The target is a STAS domain-containing protein from an unclassified Streptomyces.

Target sequence, possibly a single domain: MSTCPSLRVVTRTVAPGVLVAAVGGELDYDTGGTFLALLSDALDSYVQEHGTSPSDLHLDCTDLTLIDSVGLSSLLMLRRRTQRVRTTLHLDNRSAQLTRLLDLTGTTAYLTEPLTARRPADGWEADEPDAVSAP

Starting minibinder, 89 residues: SSEARYLARALAERLLSSGIEIPEIRARDVVRILRELGIEVVEVLERGPTILAETKDGDEMVIFLLEEDEETIEVHEMNGAQVVIIRRR

Backbone model:
């Protein structure tokens, strides 16, 4: 039995354009800010070193022992950030607990779908609007 | 901040009092209520029972809409975002 009350994130570049972040411990309201800061720093460091964002970021969840809905929000925020810089996010080695939480919240597809769905005819993204902020 | 958290809770309370069943709450309902509360939304994303919103000021909201036996509202602030968890049958 191992309980890792603190969060650990260890990153490394494993191939050109491919960054892996091994995530261990607990991802919850206490650690979600640290998680996002560490992953943001890793992405920024990659850009500083290579001149562009990685094409792929793999979160290795092998040692992630606990995640709750508040911790999941940090993953969702990370997904939004990787989308903006066109880095594909992967959730590798998901536990049964994480899988169940993703299913309960309906977020599996969002977190694991390919980035490259650039469809100008897709109403949501092709609609420049006012669509959300106007009557 | 404490104001943003207060407004996020007000959003949750209005969603629950609206009479809209949890599975029928849509991003447009969230945007409408936020606008009534004085919050302008510039981007919204709906994925099943989860709605993500970004305000004009760059603040983020994550709204989890979960069907549960008990009615509860949780609001947590994380990394500048408000995480809202609404549970109801």
């Amino acid at each position: 039995m191992s309980t890792c009350p603190s969060l650990r994130v260890v990153t490394r570049t494993v191939a050109p354009g491919v960054l892996v972040a091994a995530v261990g411990g607990e991802l919850d309201y206490d650690t979600g800010g640290t998680f996002l800061a560490l992953l943001s720093d890793a992405l920024d460091s990659y850009v500083q070193e290579h001149g562009t964002s990685p094409s792929d970021l793999h979160l290795d969840c092998t040692d992630l022992t606990l995640i709750d809905s508040v911790g999941l929000s940090s993953l969702l925020m990370l997904r939004r950030r990787t989308q903006r810089v066109r880095t594909t996010l992967h959730l590798d080695n998901r536990s049964a607990q994480l899988t169940r939480l993703l299913d309960l919240t309906g977020t599996t597809a969002y977190l694991t779908e390919p980035l490259t769905a650039r469809r100008p005819a897709d109403g949501w993204e092709a609609d420049e609007p006012d669509a959300v902020s106007a009557p | 901040s404490s104001e943003a958290r207060y407004l996020a809770r007000a959003l949750a309370e209005r969603l629950l009092s609206s009479g809209i069943e949890i599975p029928e709450i849509r991003a447009r309902d969230v945007v409408r209520i936020l606008r009534e509360l004085g919050i302008e939304v510039v981007e919204v994303l709906e994925r099943g029972p989860t709605i993500l919103a970004e305000t004009k000021d760059g603040d983020e909201m994550v709204i989890f809409l979960l069907e549960e036996d008990e009615e509860t509202i949780e609001v947590h602030e994380m990394n500048g975002a408000q995480v809202v968890i609404i549970r109801r049958r």

Nothing here rests on binding measurements; every structure and outcome is a prediction.

Is the variant with L45A, F64L and I85L predicted to bind less well than the reference, the best design so far and initially the starting one? Yes, far less well, with no reliable placement on the target. In the reference, the binder's loop residue L45 rests on target Y110, and F64, in strand 3, lies against target S69, L72, L76 and T105. Binder I85 only grazes the target. Shrinking L45 and F64 probably removes useful nonpolar surface.

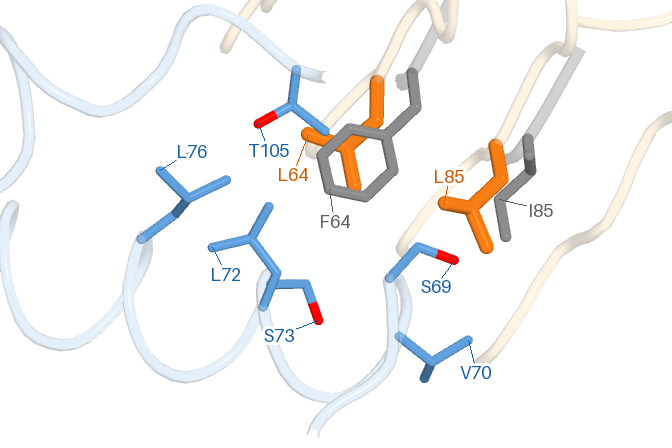
F64L and I85L near target S69, V70, L72, L76 and T105, with old side chains gray, new ones orange and target residues blue. Here and below, any dashes link polar atoms that lie close in one sampled model; the text follows the consensus of the predictions, so the two can differ.

Determine whether predicted binding rises after E54Q, L66Q and A81Q. No, it falls steeply, and the pose becomes uncertain. Binder E54, in strand 2, forms a salt bridge with target R80, which neutral glutamine cannot keep. The other swaps put polar groups where binder L66 meets target L104 and T105 and binder A81 meets target M77. Any of these could contribute.

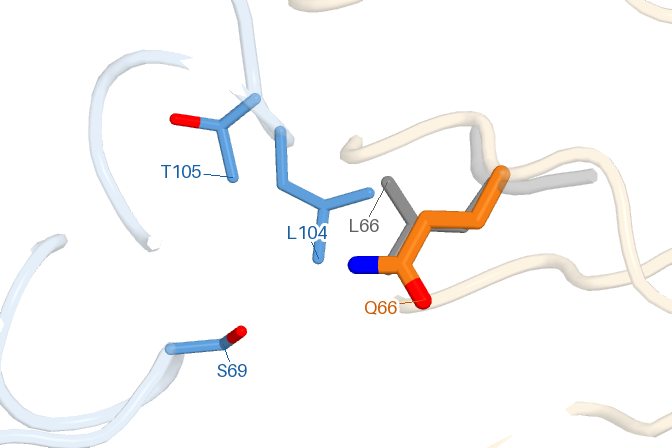
L66Q with target S69, L104 and T105.

With T50G and M78E, does the modelled binder become less sticky toward the target? Yes, much less sticky, and it finds no convincing pose. Binder T50, in strand 2, hydrogen-bonds to the backbone of target T105 and touches T107, while M78, in strand 4, covers target Y29, G32 and V70. Glycine may loosen the strand, and glutamate seems ill suited to that uncharged patch.

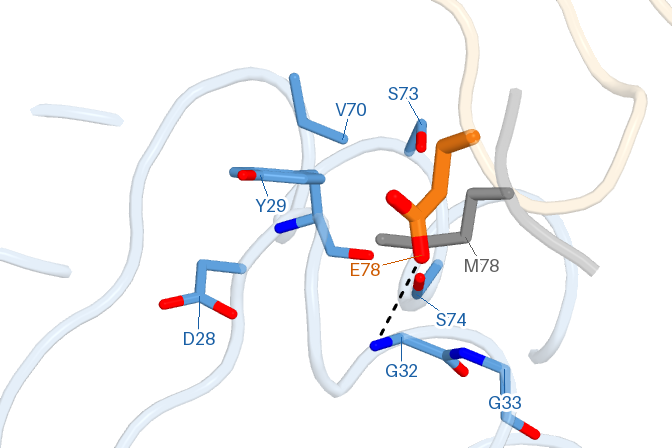
M78E among target D28, Y29, G32, G33 and V70.

Is predicted binding enhanced by V31Y and L45Y? No, it is greatly diminished, leaving no trustworthy model of the complex. Binder V31, in helix 2, has no lasting target contact in the reference, whereas L45 leans on target Y110. The bulkier rings might crowd the interface or the binder's own fold, but the contacts do not settle which.

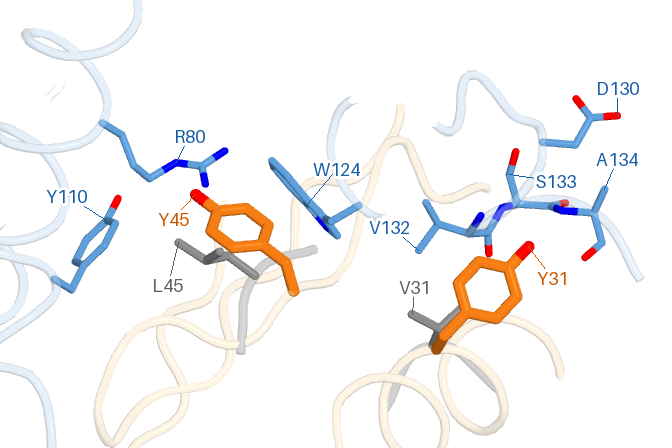
L45Y and V31Y laid onto the reference pose, with target R80, Y110 and W124.

Identify the impact of L52Y, E54K and F64H on computed binding strength. It decreases sharply, and the binder's position is left in doubt. Lysine replaces the acid paired with target R80, so repulsion is plausible. Histidine brings a smaller, more polar ring to the site beside target L72 and L76, and tyrosine adds bulk where binder L52, in strand 2, meets target Y110.

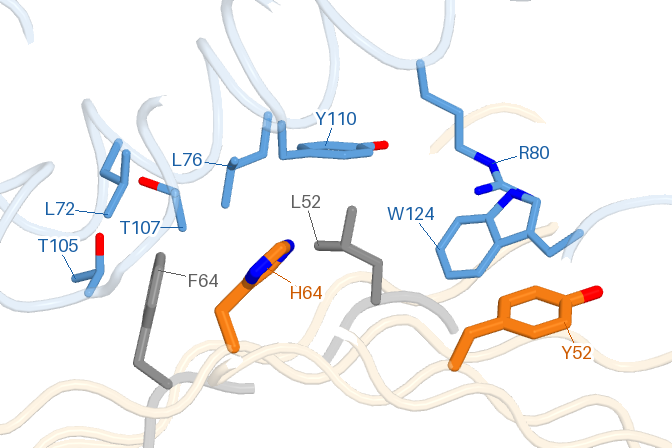
F64H and L52Y with target L72, L76, T105 and Y110.

Is the T50V and E60L variant expected to bind less well than the reference? Yes, far less well, without a dependable pose. Valine keeps the shape of binder T50 but lacks a hydroxyl to offer the backbone of target T105. Leucine removes the salt bridge from binder E60, in strand 3, to target R80. This trial alone cannot separate the two losses.

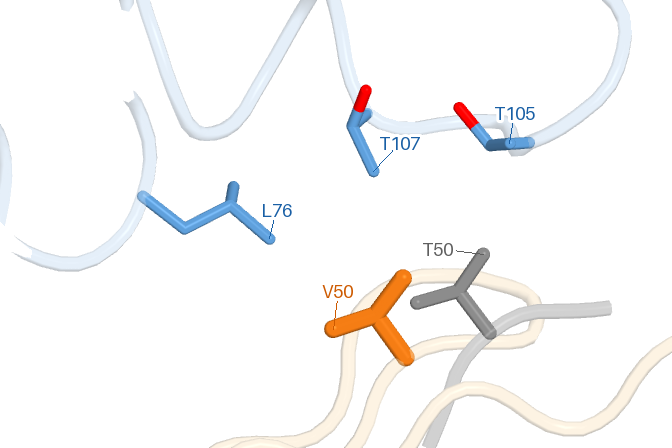
T50V beside target L76, T105 and T107.

Determine whether modelled binding rises after E43R and V62L. No, it drops a long way, and no clear pose emerges. Binder E43, in strand 1, pairs with target R80 and touches W124, so arginine would bring like charges together. Binder V62, in strand 3, sits against target S73, where a longer side chain may not fit.

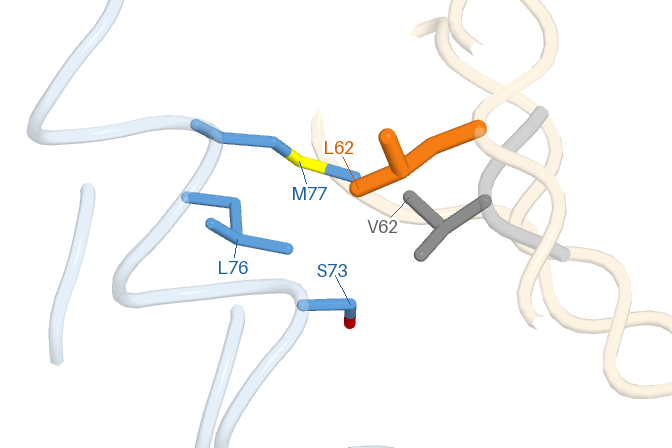
V62L facing target S73, L76 and M77.

With E40D and L66I, is the binder predicted to become less sticky? Yes, less sticky. Binder position 40, in strand 1, makes no persistent target contact with either acid. At the binder's strand 3 position 66, leucine reaches target L104 and T105, but isoleucine holds no steady contact. That makes L66I the likelier cause, perhaps because branching near the backbone changes the side chain's reach.

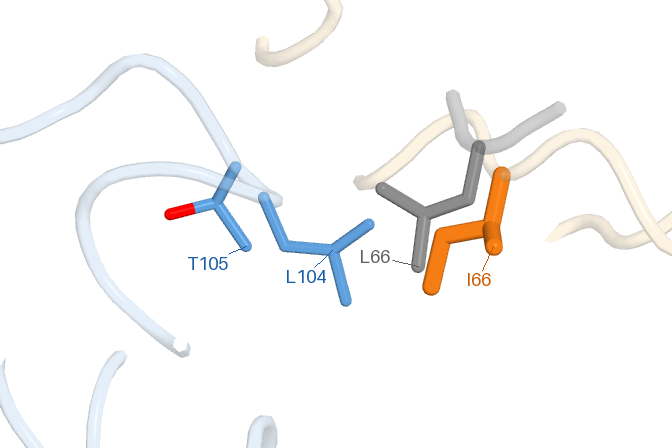
L66I with target L104 and T105.

Do T50Q and L52Y enhance computed binding? No, it is strongly diminished, and the pose is unresolved. Glutamine is longer than binder T50 and may fit poorly by target T105 and T107. Tyrosine again enlarges binder L52 beside target Y110. Both variants carrying L52Y fare badly, though neither tests it alone.

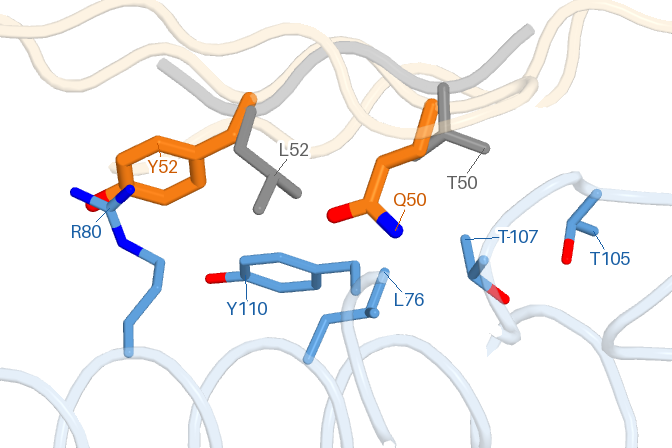
T50Q and L52Y overlaid on the reference pose, near target L76, T105, T107 and Y110.

Identify the impact of E43R and F64L on predicted binding strength. It decreases greatly, with no credible placement. Both swaps have appeared with other partners, and with the same result. One reverses a charge next to target R80, and the other removes the ring lying against target L72 and L76. Either could be enough.

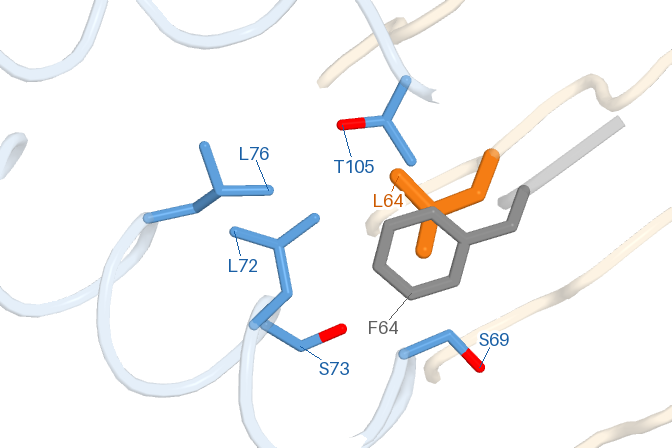
F64L with target S69, L72, S73, L76 and T105.

Is the P49Y and F64Y variant predicted to bind less well than the reference? No, it binds better and becomes the reference. Binder loop residue P49 touches target T105 and G106; Y49 stays against T105 and adds a backbone-to-backbone hydrogen bond with it, perhaps using the amide hydrogen that proline lacks. Binder Y64 keeps the old ring's contacts and hydrogen-bonds to the backbone of target S69 and S73. Binder M78 also trades target Y29 for S74. The added bonds may explain the gain, but neither swap is isolated.

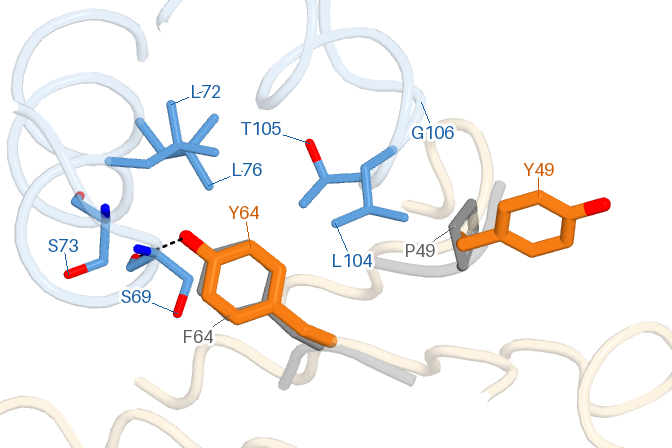
F64Y and P49Y with target S69, L72, S73, L76, T105 and G106.

Determine whether expected binding rises after L45H and V62S. No, it falls far below the new reference, and the pose is unreliable. Both swaps make a nonpolar binder residue polar, L45 against target Y110 and V62 against target S73. Since the variants with leucine at binder position 62 and with serine both do badly, valine's size may matter too.

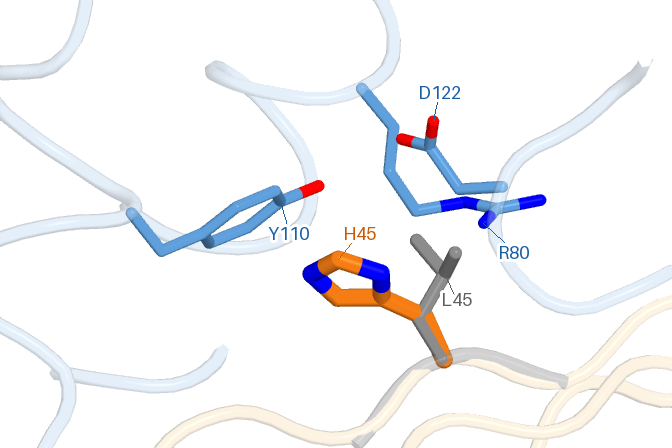
L45H superimposed on the reference pose, with target R80, Y110 and D122.

With E43Y and G48L, does the binder become less sticky in the prediction? Yes, much less, with no well-defined pose. Tyrosine gives up the salt bridge from binder E43 to target R80. Binder G48 merely brushes target T105 and G106, but its loop may need glycine's flexibility or small size.

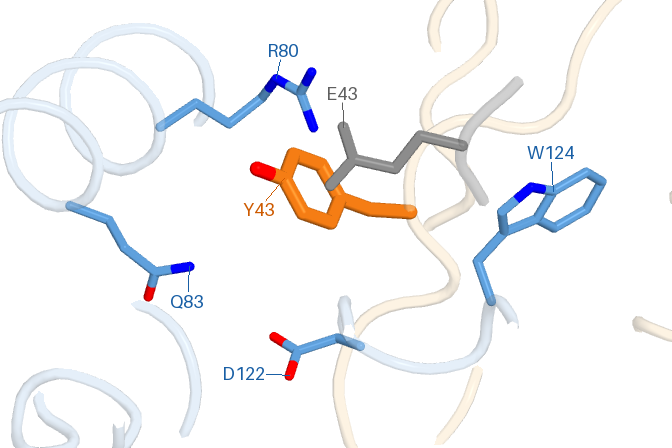
E43Y placed on the reference pose, near target R80, Q83, D122 and W124.

Is modelled binding enhanced by T50V, Y64F and H76Y? Yes, it is enhanced, and this variant becomes the reference. Binder V50 still touches target T107 but loses the hydrogen bond to T105. The restored F64 gives up tyrosine's hydrogen bonds and its contact with target T105, and lies against S69, L72, S73 and L76. In strand 4, binder Y76 meets target Y29 and V70 as histidine did, with a larger ring.

The pose also shifts. Binder V31 reaches target W124, V42 reaches R80 and E43 reaches Y110. Binder E43 loses its salt bridge to target R80, and binder R47 leaves target Y110 and E113. Better overall packing may outweigh the lost polar bonds, though no single swap can be credited. T50V is evidently tolerable here, which casts suspicion on its earlier partner, E60L.

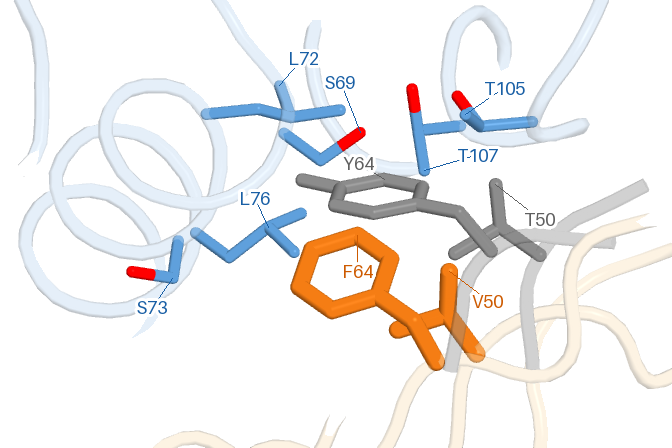
Y64F and T50V with target S69, L72, S73, L76, T105 and T107.

Identify the impact of R47G and V83I on expected binding strength. It increases, and both swaps pass into the reference. By now binder loop residue R47 only skims target D103 and V132, so glycine sacrifices little. In strand 5, binder I83 keeps valine's contact with target S73 and may fill the space better. Binder M78 gains target G33, while binder L52 leaves target R80, and binder V62 and M78 leave target M77. These contacts do not clearly explain the gain.

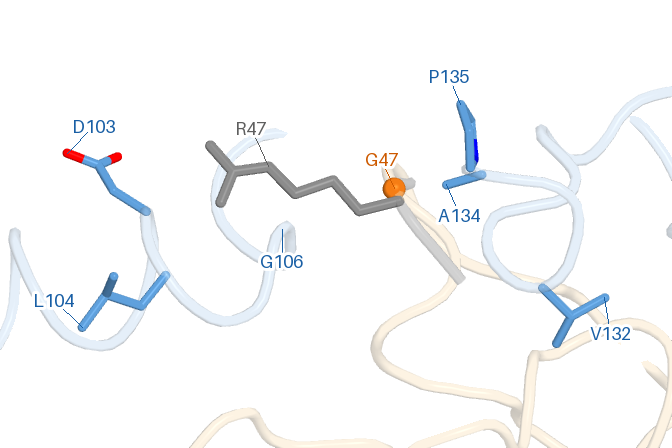
R47G near target D103, L104, G106 and V132.

Is the L45Q and L66P variant computed to bind less well than the reference? Yes, far less well. Binder L45 touches target T107 and Y110, but glutamine keeps only Y110. Binder L66 now has just a glancing contact with target S69 and T105, and proline has no steady one. Proline may also distort strand 3, which carries binder F64.

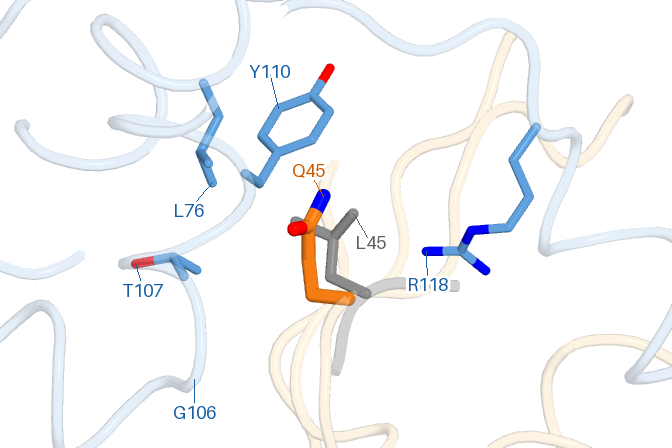
L45Q with target L76, G106, T107, Y110 and R118.

Determine whether predicted binding rises after E43L and L52F. No, it falls heavily. Leucine at binder position 43 still touches target Y110 but forfeits the salt bridge that E43 now makes with target R118. Binder F52 keeps target L76 and Y110 and adds R80. Binder E54 and E60 gain salt bridges to target R84, and M78 gains target V70, yet binder V42, V50 and V62 lose target R80, T107 and S73, respectively. The lost charge pair may be costly, or the ring may wedge neighboring contacts apart.

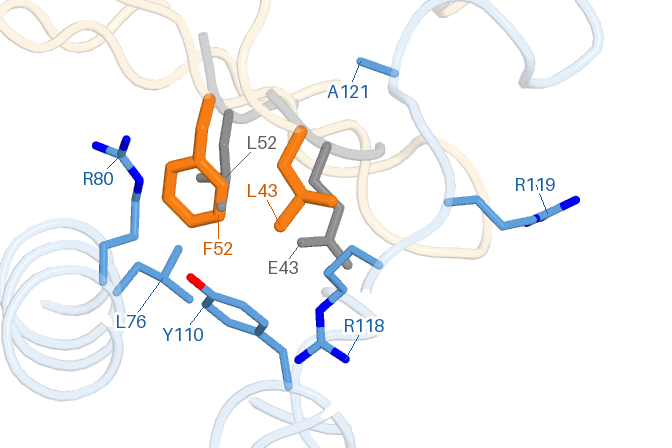
E43L and L52F with target L76, R80, Y110 and R118.

The best design overall comes from the R47G and V83I trial and differs from the start by R47G, P49Y, T50V, H76Y and V83I. It is predicted to bind far better than the start, with a confidently modelled interface.

Final sequence: SSEARYLARALAERLLSSGIEIPEIRARDVVRILRELGIEVVEVLEGGYVILAETKDGDEMVIFLLEEDEETIEVYEMNGAQIVIIRRR

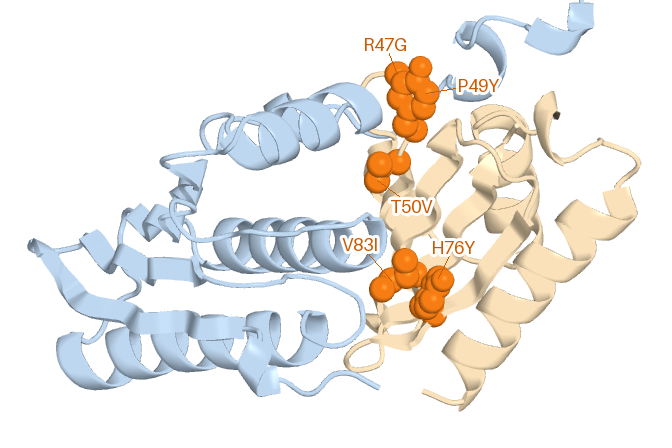
The whole final complex, with the target pale blue, the binder pale orange and side chains that differ from the start as orange spheres.

The predictions favor a largely nonpolar binder sheet lying across the target's helices. They favor phenylalanine or tyrosine at binder position 64 against target S69, L72, S73 and L76, and leucines at 45 and 52 against target Y110. Compact, branched binder side chains suit target S73 (V62 and I83) and T107 (V50). Binder Y49 rests on target T105, Y76 on Y29 and V70, and M78 on G32, G33, S73 and S74. The target's arginines appear to want acids: binder E54 for R80, E60 for R80 and R81, and E43 for R118.

The predictions argue against neutralizing or reversing those acids, putting rings at binder position 52, using leucine or histidine at 64, or replacing L45, V62 or L66. Every trial combines swaps, so these preferences are inferences rather than separately established effects.